# Designing a minibinder for a SPOR domain-containing protein

The target, a SPOR domain-containing protein: MMVAVLMLAGCGAGEPDKPAKVQAPAVAQVAVPQWDVLVAEPKAVSDLTDRLIEHGFPSFVAVRDGKERVLLGPFNSRAEAEEKRAQLAMKMSYAASVVDHPQ

The starting binder: SEELAEAYRRQMRAAFKAYSEAVNEAESIEELETVINAALRFKEMIYFELKEELPEGLGKELRKKLKKGVKKVVEEIRERIEELEAEANN

The predicted pose of the binder on its target:
């Protein structure tokens, strides 16, 4: 049947029965800024992800400008992302940059 | 053991078949990103298990097959991205 990718498009209710005047807002509705480390090493995506996981750098793929790109993250602060970028450079000599994580 | 290795082979074969089907059915870049990252999470999980659970020779053989399967999914996704972009231009 379907691939077990659980994408819960869970919110359908637009009008609750309860009064909205005193309803506490969902705190998680505000987008929290996050950062990624975009890996610039010129390797095929599958080879790059293999090398990264072997050295302890879990990664993900996003399509940017029609191309598959490999990133580390997301990180909750720019400083954390920069620390990971520096670790990557130190351990593997891979070039990378810190970028905004799209919301 | 050989029984455990065969169980992993079946799991990997089923997973890669499902990913390939999902790539072919995808109609958006967002769906393709979902598939590739699902394949990467599967690779990470199974890679570790194959290293931990099997004798060195069998584990190495299966990790090689795992990496090859994921590489094929990434290539299929690139091709699908190109198809979707060509369709959007027409």

All structures here are computed, so every effect on binding is a prediction rather than a measurement.

## Around target V63 and E68

Binder R78, on helix 3, only grazes target E68. Does R78Q affect how the binder holds the target?

It seems to: predicted binding improves, and this design becomes the baseline. Q78 hydrogen-bonds to the backbone of target G66 and E68, while binder I36 gains contact with E68. A shorter, neutral amide probably fits these backbone groups better than arginine does.

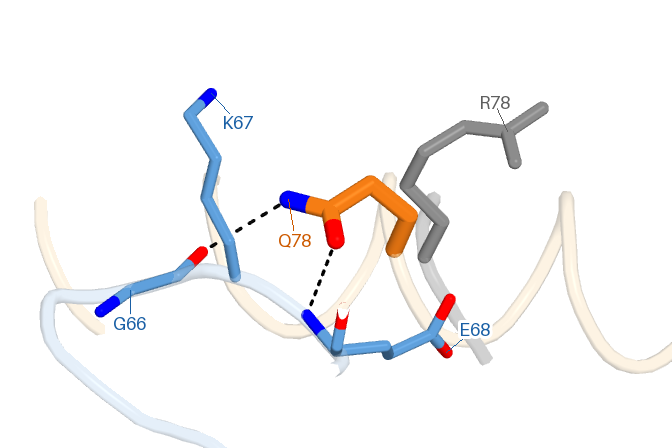
R78Q beside target G66, K67 and E68, with the old side chain in gray, the new one in orange and target residues in blue. These views use one predicted model apiece and draw its polar contacts as dashes; only those that persist from model to model count as bonds in the text.

Binder I29, on helix 2, rests against target V63. Does I29V weaken or strengthen the association?

Neither, by prediction, so the baseline keeps I29. Valine still reaches target V63, suggesting that either branched hydrophobic side chain can serve here.

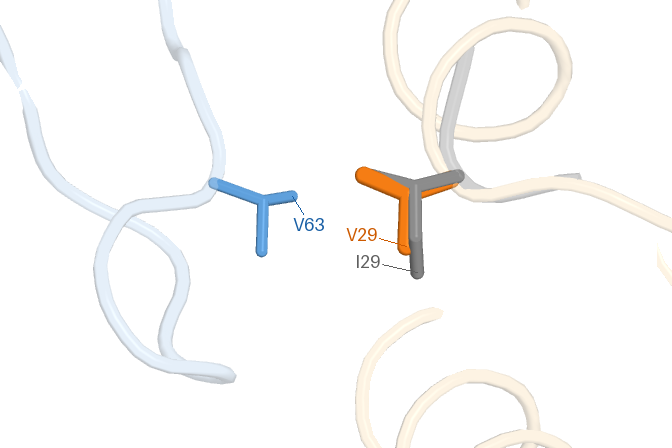
I29V next to target V63.

## Helix 2 along the target's surface

Binder E44, on helix 2, lightly brushes target I53. Is E44K one to keep or toss?

Toss; predicted binding worsens. Lysine also just skims I53, but binder R41 loses its hydrogen bond to the backbone of target S59, and binder I36 leaves target E68. Removing the carboxylate may unsettle R41, one helical turn away.

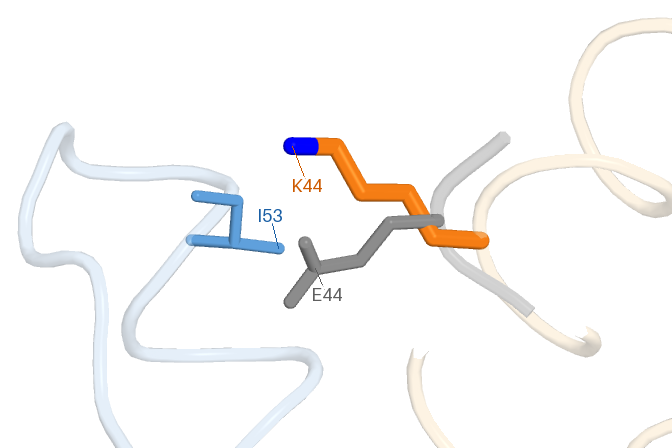
E44K near target I53.

Binder N37, on helix 2, hydrogen-bonds to the backbone of target V61, in a strand. Does N37Y outperform the baseline?

No, it is predicted to underperform badly, and N37 stays. The binder cannot be placed reliably, so there are no new contacts to interpret. A bulky ring probably cannot reproduce the close approach of asparagine's small amide.

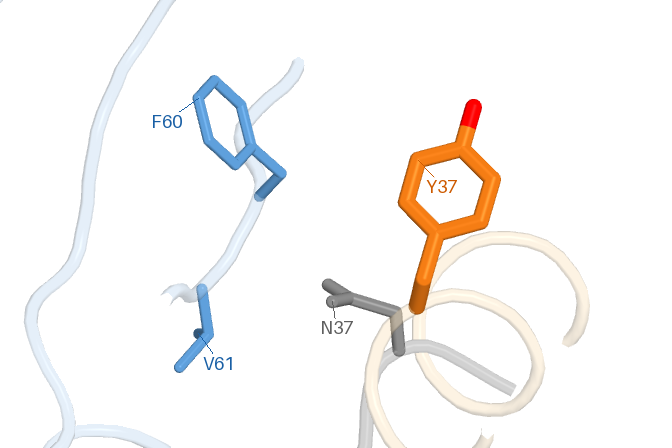
N37Y with target F60 and V61.

## The contact faces of helices 2 and 3

Binder V74, on helix 3, sits against V45 in a target helix. Is V74Y a gain or a loss for binding?

A large predicted loss, so it is dropped. Tyrosine touches target V45 and S46 and hydrogen-bonds to T49, while binder L40 trades target V61 for F60. Enclosing the polar hydroxyl may cost more than its hydrogen bond repays.

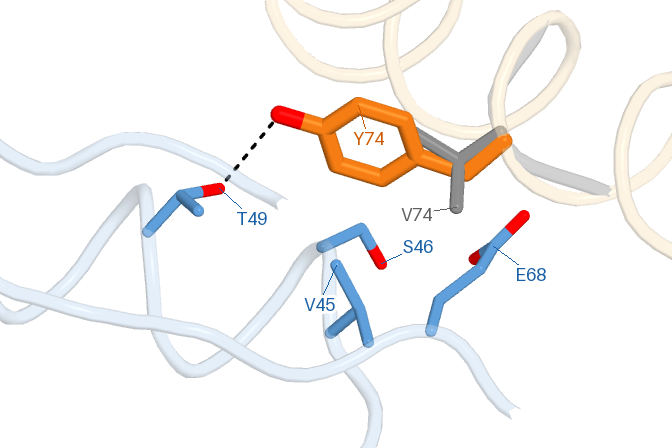
V74Y among target V45, S46, T49 and E68, with the old binder laid onto the new pose.

Binder Q78 bonds to the backbone of target G66 and E68. Were the binder to carry Q78K, how would it fare?

Far worse than the baseline, by prediction, so Q78 remains. Lysine lies against target E68 without either hydrogen bond, and binder I81 loses target V63 and G66. With arginine also trailing glutamine, this site appears to reward backbone bonding over a positive charge near E68.

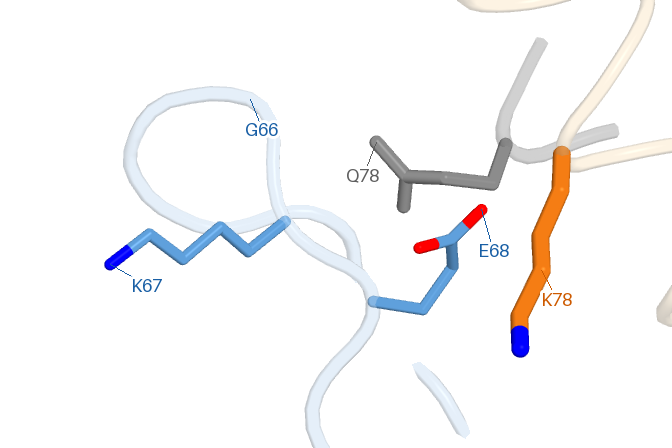
Q78K beside target G66, K67 and E68.

Binder R41, on helix 2, hydrogen-bonds to the backbone of S59 in a target loop. Does R41Y affect binding?

It seems to: modelled binding weakens, and R41 stays. Tyrosine finds no lasting partner on the target. Binder K43 and E44 gain contacts, but these apparently do not make up for the bond supplied by arginine's long, flexible side chain.

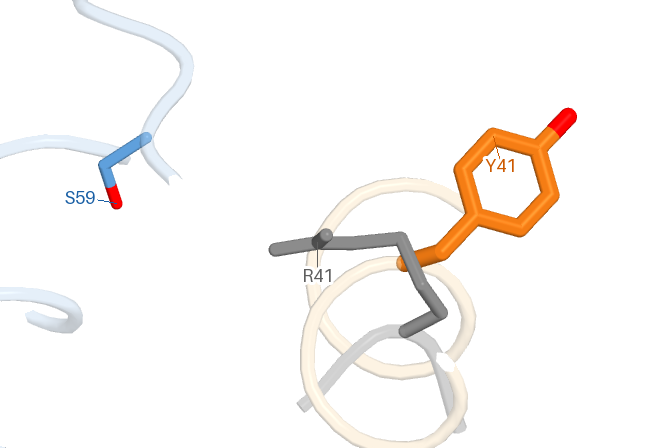
R41Y near target S59.

Binder I81, on helix 3, nestles against target V63, G66 and E68. Does I81Y weaken or strengthen the association?

It is predicted to weaken it greatly and is discarded. Tyrosine retains only target V63, and binder Q78 loses its bond to target G66. The ring is probably too large to sit there without disturbing its neighbor.

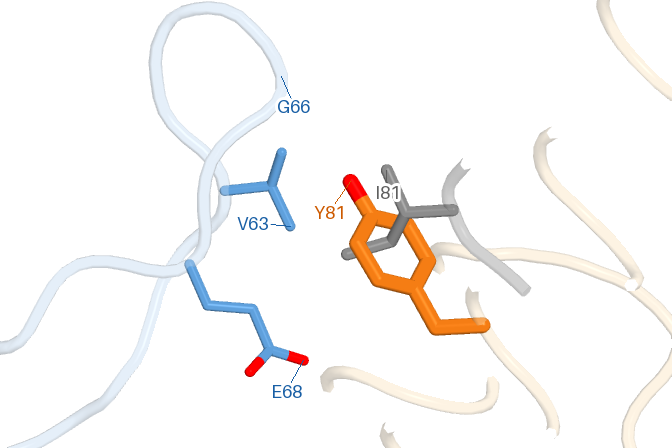
I81Y with target V63, G66 and E68.

Binder V74 makes a nonpolar contact with target V45. Should V74R be kept or tossed?

Tossed; predicted binding falls sharply. Arginine still touches V45 and forms a salt bridge with target E68, but binder Q78 and I81 both lose target G66. A charged group may be unwelcome beside V45, and the new pairing seems to come at the expense of the loop contacts.

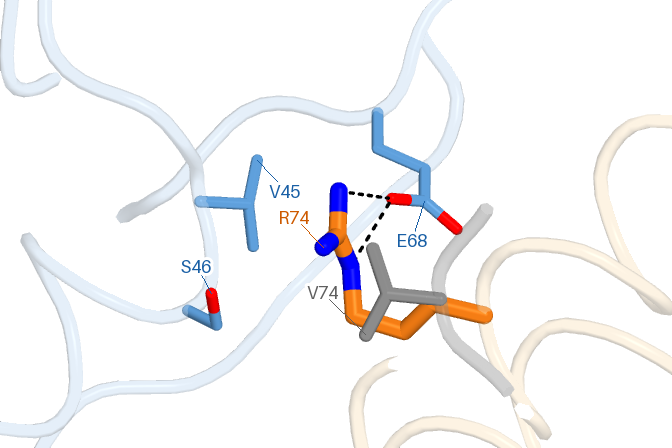
V74R with target V45, S46 and E68.

The baseline still has binder V74 against target V45. Does V74F outperform it?

Yes, predicted binding improves, and V74F joins R78Q in the baseline. The ring covers target V45 and S46, and the binder shifts: its L40 moves from target V61 to F60, and its K43 gains a hydrogen bond to target T49 and contact with I53. The extra nonpolar surface probably helps. Since tyrosine differs only by a hydroxyl, that group looks like the problem with V74Y.

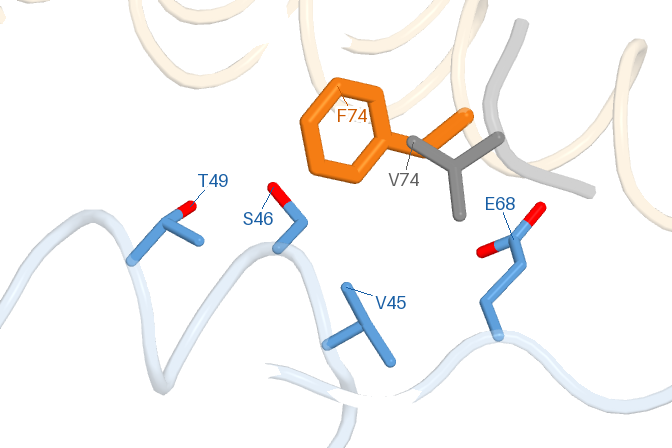
V74F among target V45, S46, T49 and E68.

## The target's strand and neighboring helix

Binder E33, on helix 2, lies against target A62 and V63 and hydrogen-bonds to the V63 backbone. Would you call E33P a gain or a loss?

A heavy loss in predicted binding, so E33 stays. Proline hardly reaches V63, the binder moves, and binder I29 and K71 lose target V63 and S46, respectively. Besides removing the hydrogen bond, proline may distort the helix.

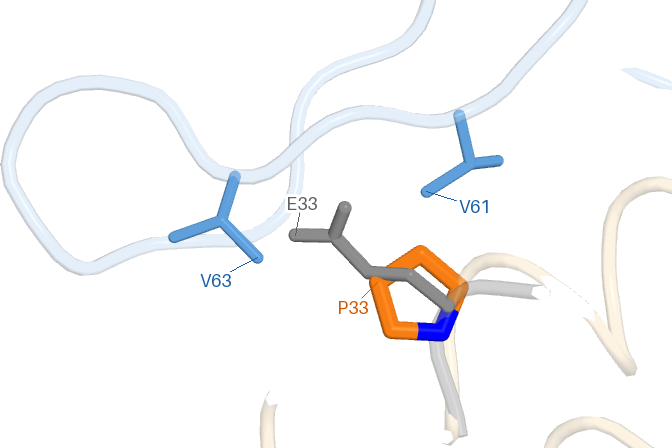
E33P near target V61 and V63, with the old binder laid onto the new pose.

In this baseline, binder E44 leans on target I53 and hydrogen-bonds to the backbone of target S59. How would a binder carrying E44R fare?

It is expected to bind far worse and is set aside. Arginine keeps the I53 contact, but the binder shifts and neither its R44 nor its R41 bonds to S59. Arginine cannot accept a hydrogen bond as glutamate does, and it may repel R41.

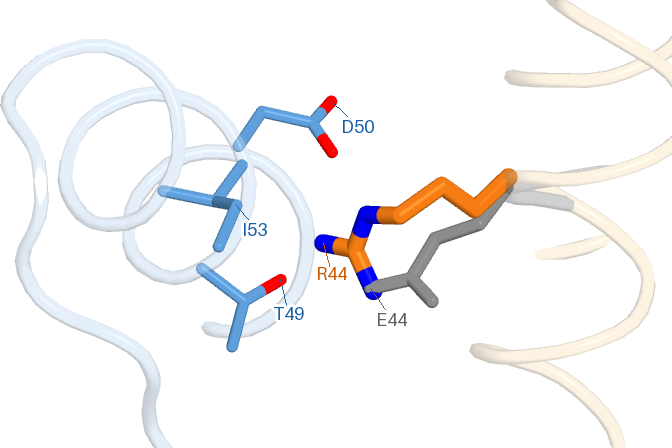
E44R with target T49, D50 and I53, with the old binder laid onto the new pose.

Binder R41 still bonds to the backbone of target S59. Does R41M make a difference to binding?

Apparently so: predicted binding weakens, and the baseline stands. Methionine makes no stable target contact, and the other contacts hold. Together with R41Y, this suggests that arginine's hydrogen bond itself matters.

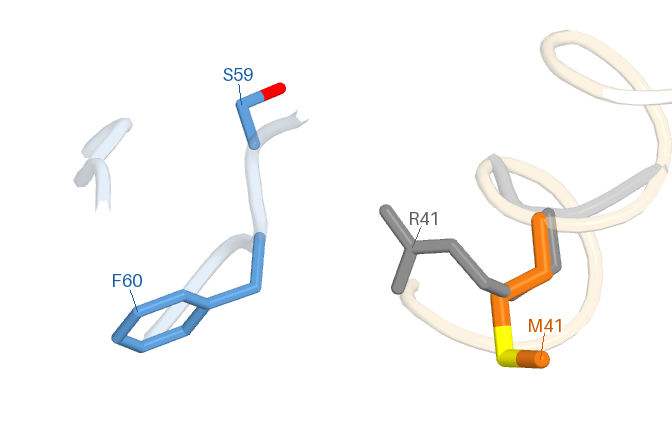
R41M near target S59 and F60.

Binder K71, on helix 3, rests on target S46. Does K71F loosen or tighten the association?

It is predicted to loosen it severely, so K71 stays. No dependable arrangement of the complex emerges, leaving the cause uncertain. A rigid ring may not fit where flexible lysine does.

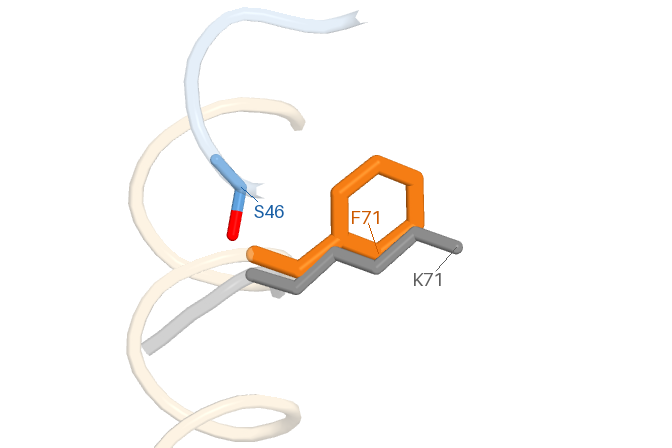
K71F beside target S46, with the variant laid onto the earlier design's pose.

Binder E44 contacts both target I53 and the backbone of target S59. E44L: keep or toss?

Toss; computed binding is much worse. Leucine preserves the I53 contact but cannot bond to S59, and binder R41 again loses its own bond there. Lysine, arginine and leucine all have that effect on R41, which points to the missing carboxylate as the common cause.

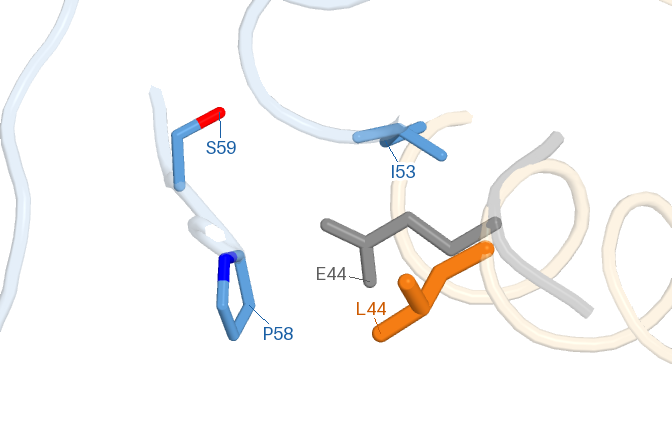
E44L with target I53, P58 and S59.

## Around target D50 and E54

Binder K43, on helix 2, hydrogen-bonds to target T49, forms a salt bridge with D50 and touches I53. Does K43M beat the baseline?

No, it is predicted to bind worse, and K43 remains. Methionine lies against target D50 and I53 with neither polar interaction. The binder also shifts, and its I81 leaves target V63. Lysine's charged tip probably helps hold the binder in position.

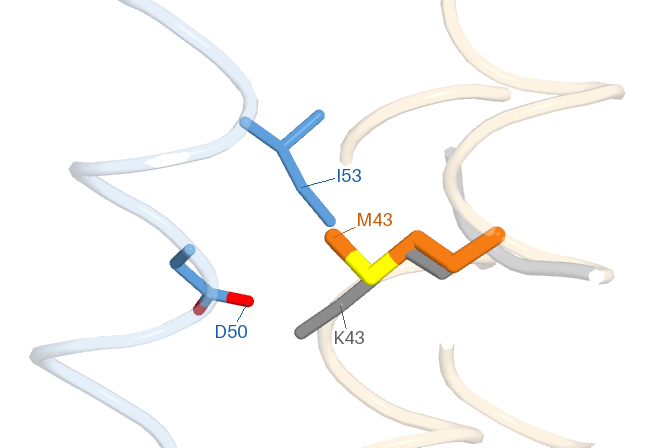
K43M beside target D50 and I53, with the old binder laid onto the new pose.

Binder K67, on helix 3, touches target D50 and forms a salt bridge with target E54, close to the positive charge of target R51. Is K67M a gain or a loss?

A predicted gain, so K67M enters the baseline. Methionine rests against target D50 and E54. Binder E44 gains target P58, though some contacts with target G66 and E68 disappear. Relief of the repulsion from R51 plausibly outweighs the lost salt bridge.

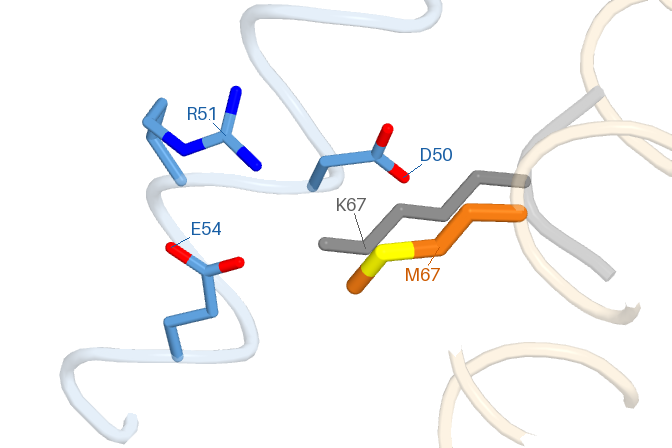
K67M with target D50, R51 and E54.

## Positions on helices 1 and 2

Binder T34, on helix 2, has no consistent contact with the target. Were the binder to carry T34M, how would it compare?

About level with the baseline in predicted binding, so T34 stays. Methionine finds no regular partner either, which likely explains why its length adds nothing.

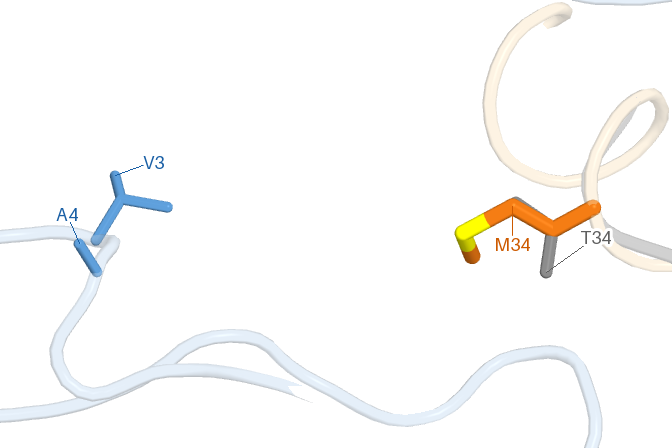
T34M with target V3 and A4.

Binder A22, on helix 1, also lacks a lasting target contact. Does A22T affect binding?

Not appreciably, according to the prediction, and A22 is retained. Threonine likewise makes no stable contact, so this position probably lies outside the binding surface.

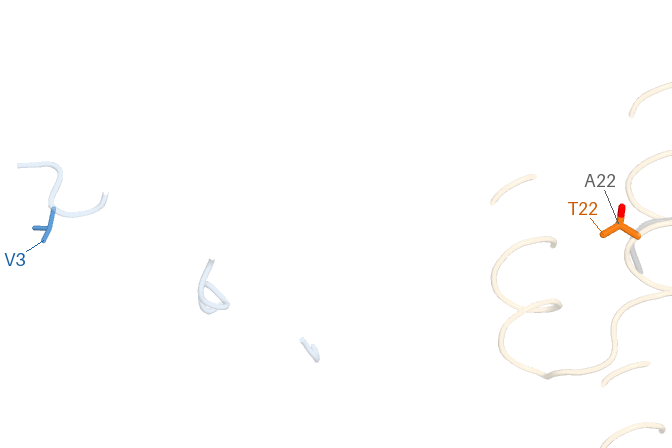
A22T with target V3.

## What this target wants from a binder

The best design carries K67M+V74F+R78Q. It is predicted to bind far better than the starting binder, and its interface is modelled with confidence.

Its sequence: SEELAEAYRRQMRAAFKAYSEAVNEAESIEELETVINAALRFKEMIYFELKEELPEGLGKELRKKLMKGVKKVFEEIQERIEELEAEANN

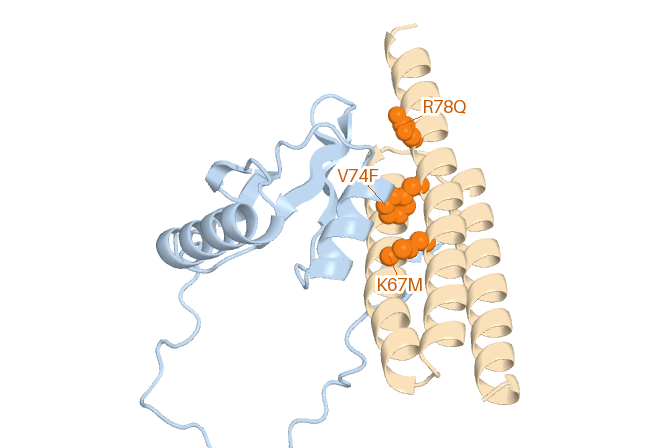
The final complex, with the target in pale blue, the binder in pale orange and the side chains changed from the start as orange spheres.

The predictions favor a helix 2 that hydrogen-bonds along the target's backbone: binder E33 to target V63, binder N37 to target V61, and binder R41 and E44 to target S59. They also favor lysine at binder position 43, facing target T49 and D50. Hydrophobic contacts accompany these bonds, with isoleucine or valine serving at binder position 29. Binder I36 meets target V61, binder L40 meets target T49 and F60, and binder Y47 and F48 meet target I53, although no design tests those residues.

On helix 3, the predictions favor uncharged methionine at 67 near target R51, lysine at 71 against target S46, and phenylalanine at 74 over target V45 and S46. Farther along, they favor glutamine at 78, first modelled bonding to the backbone of target G66 and E68, and isoleucine at 81 against target V63.

They argue against proline at binder position 33, the aromatic replacements tried at 37, 41, 71 and 81, tyrosine or arginine at 74, a positive charge at 78, and giving up the charged groups of binder R41, K43 or E44. A new hydrogen bond or salt bridge does not guarantee better predicted binding, so judge each change by its surroundings and by the neighboring contacts it preserves.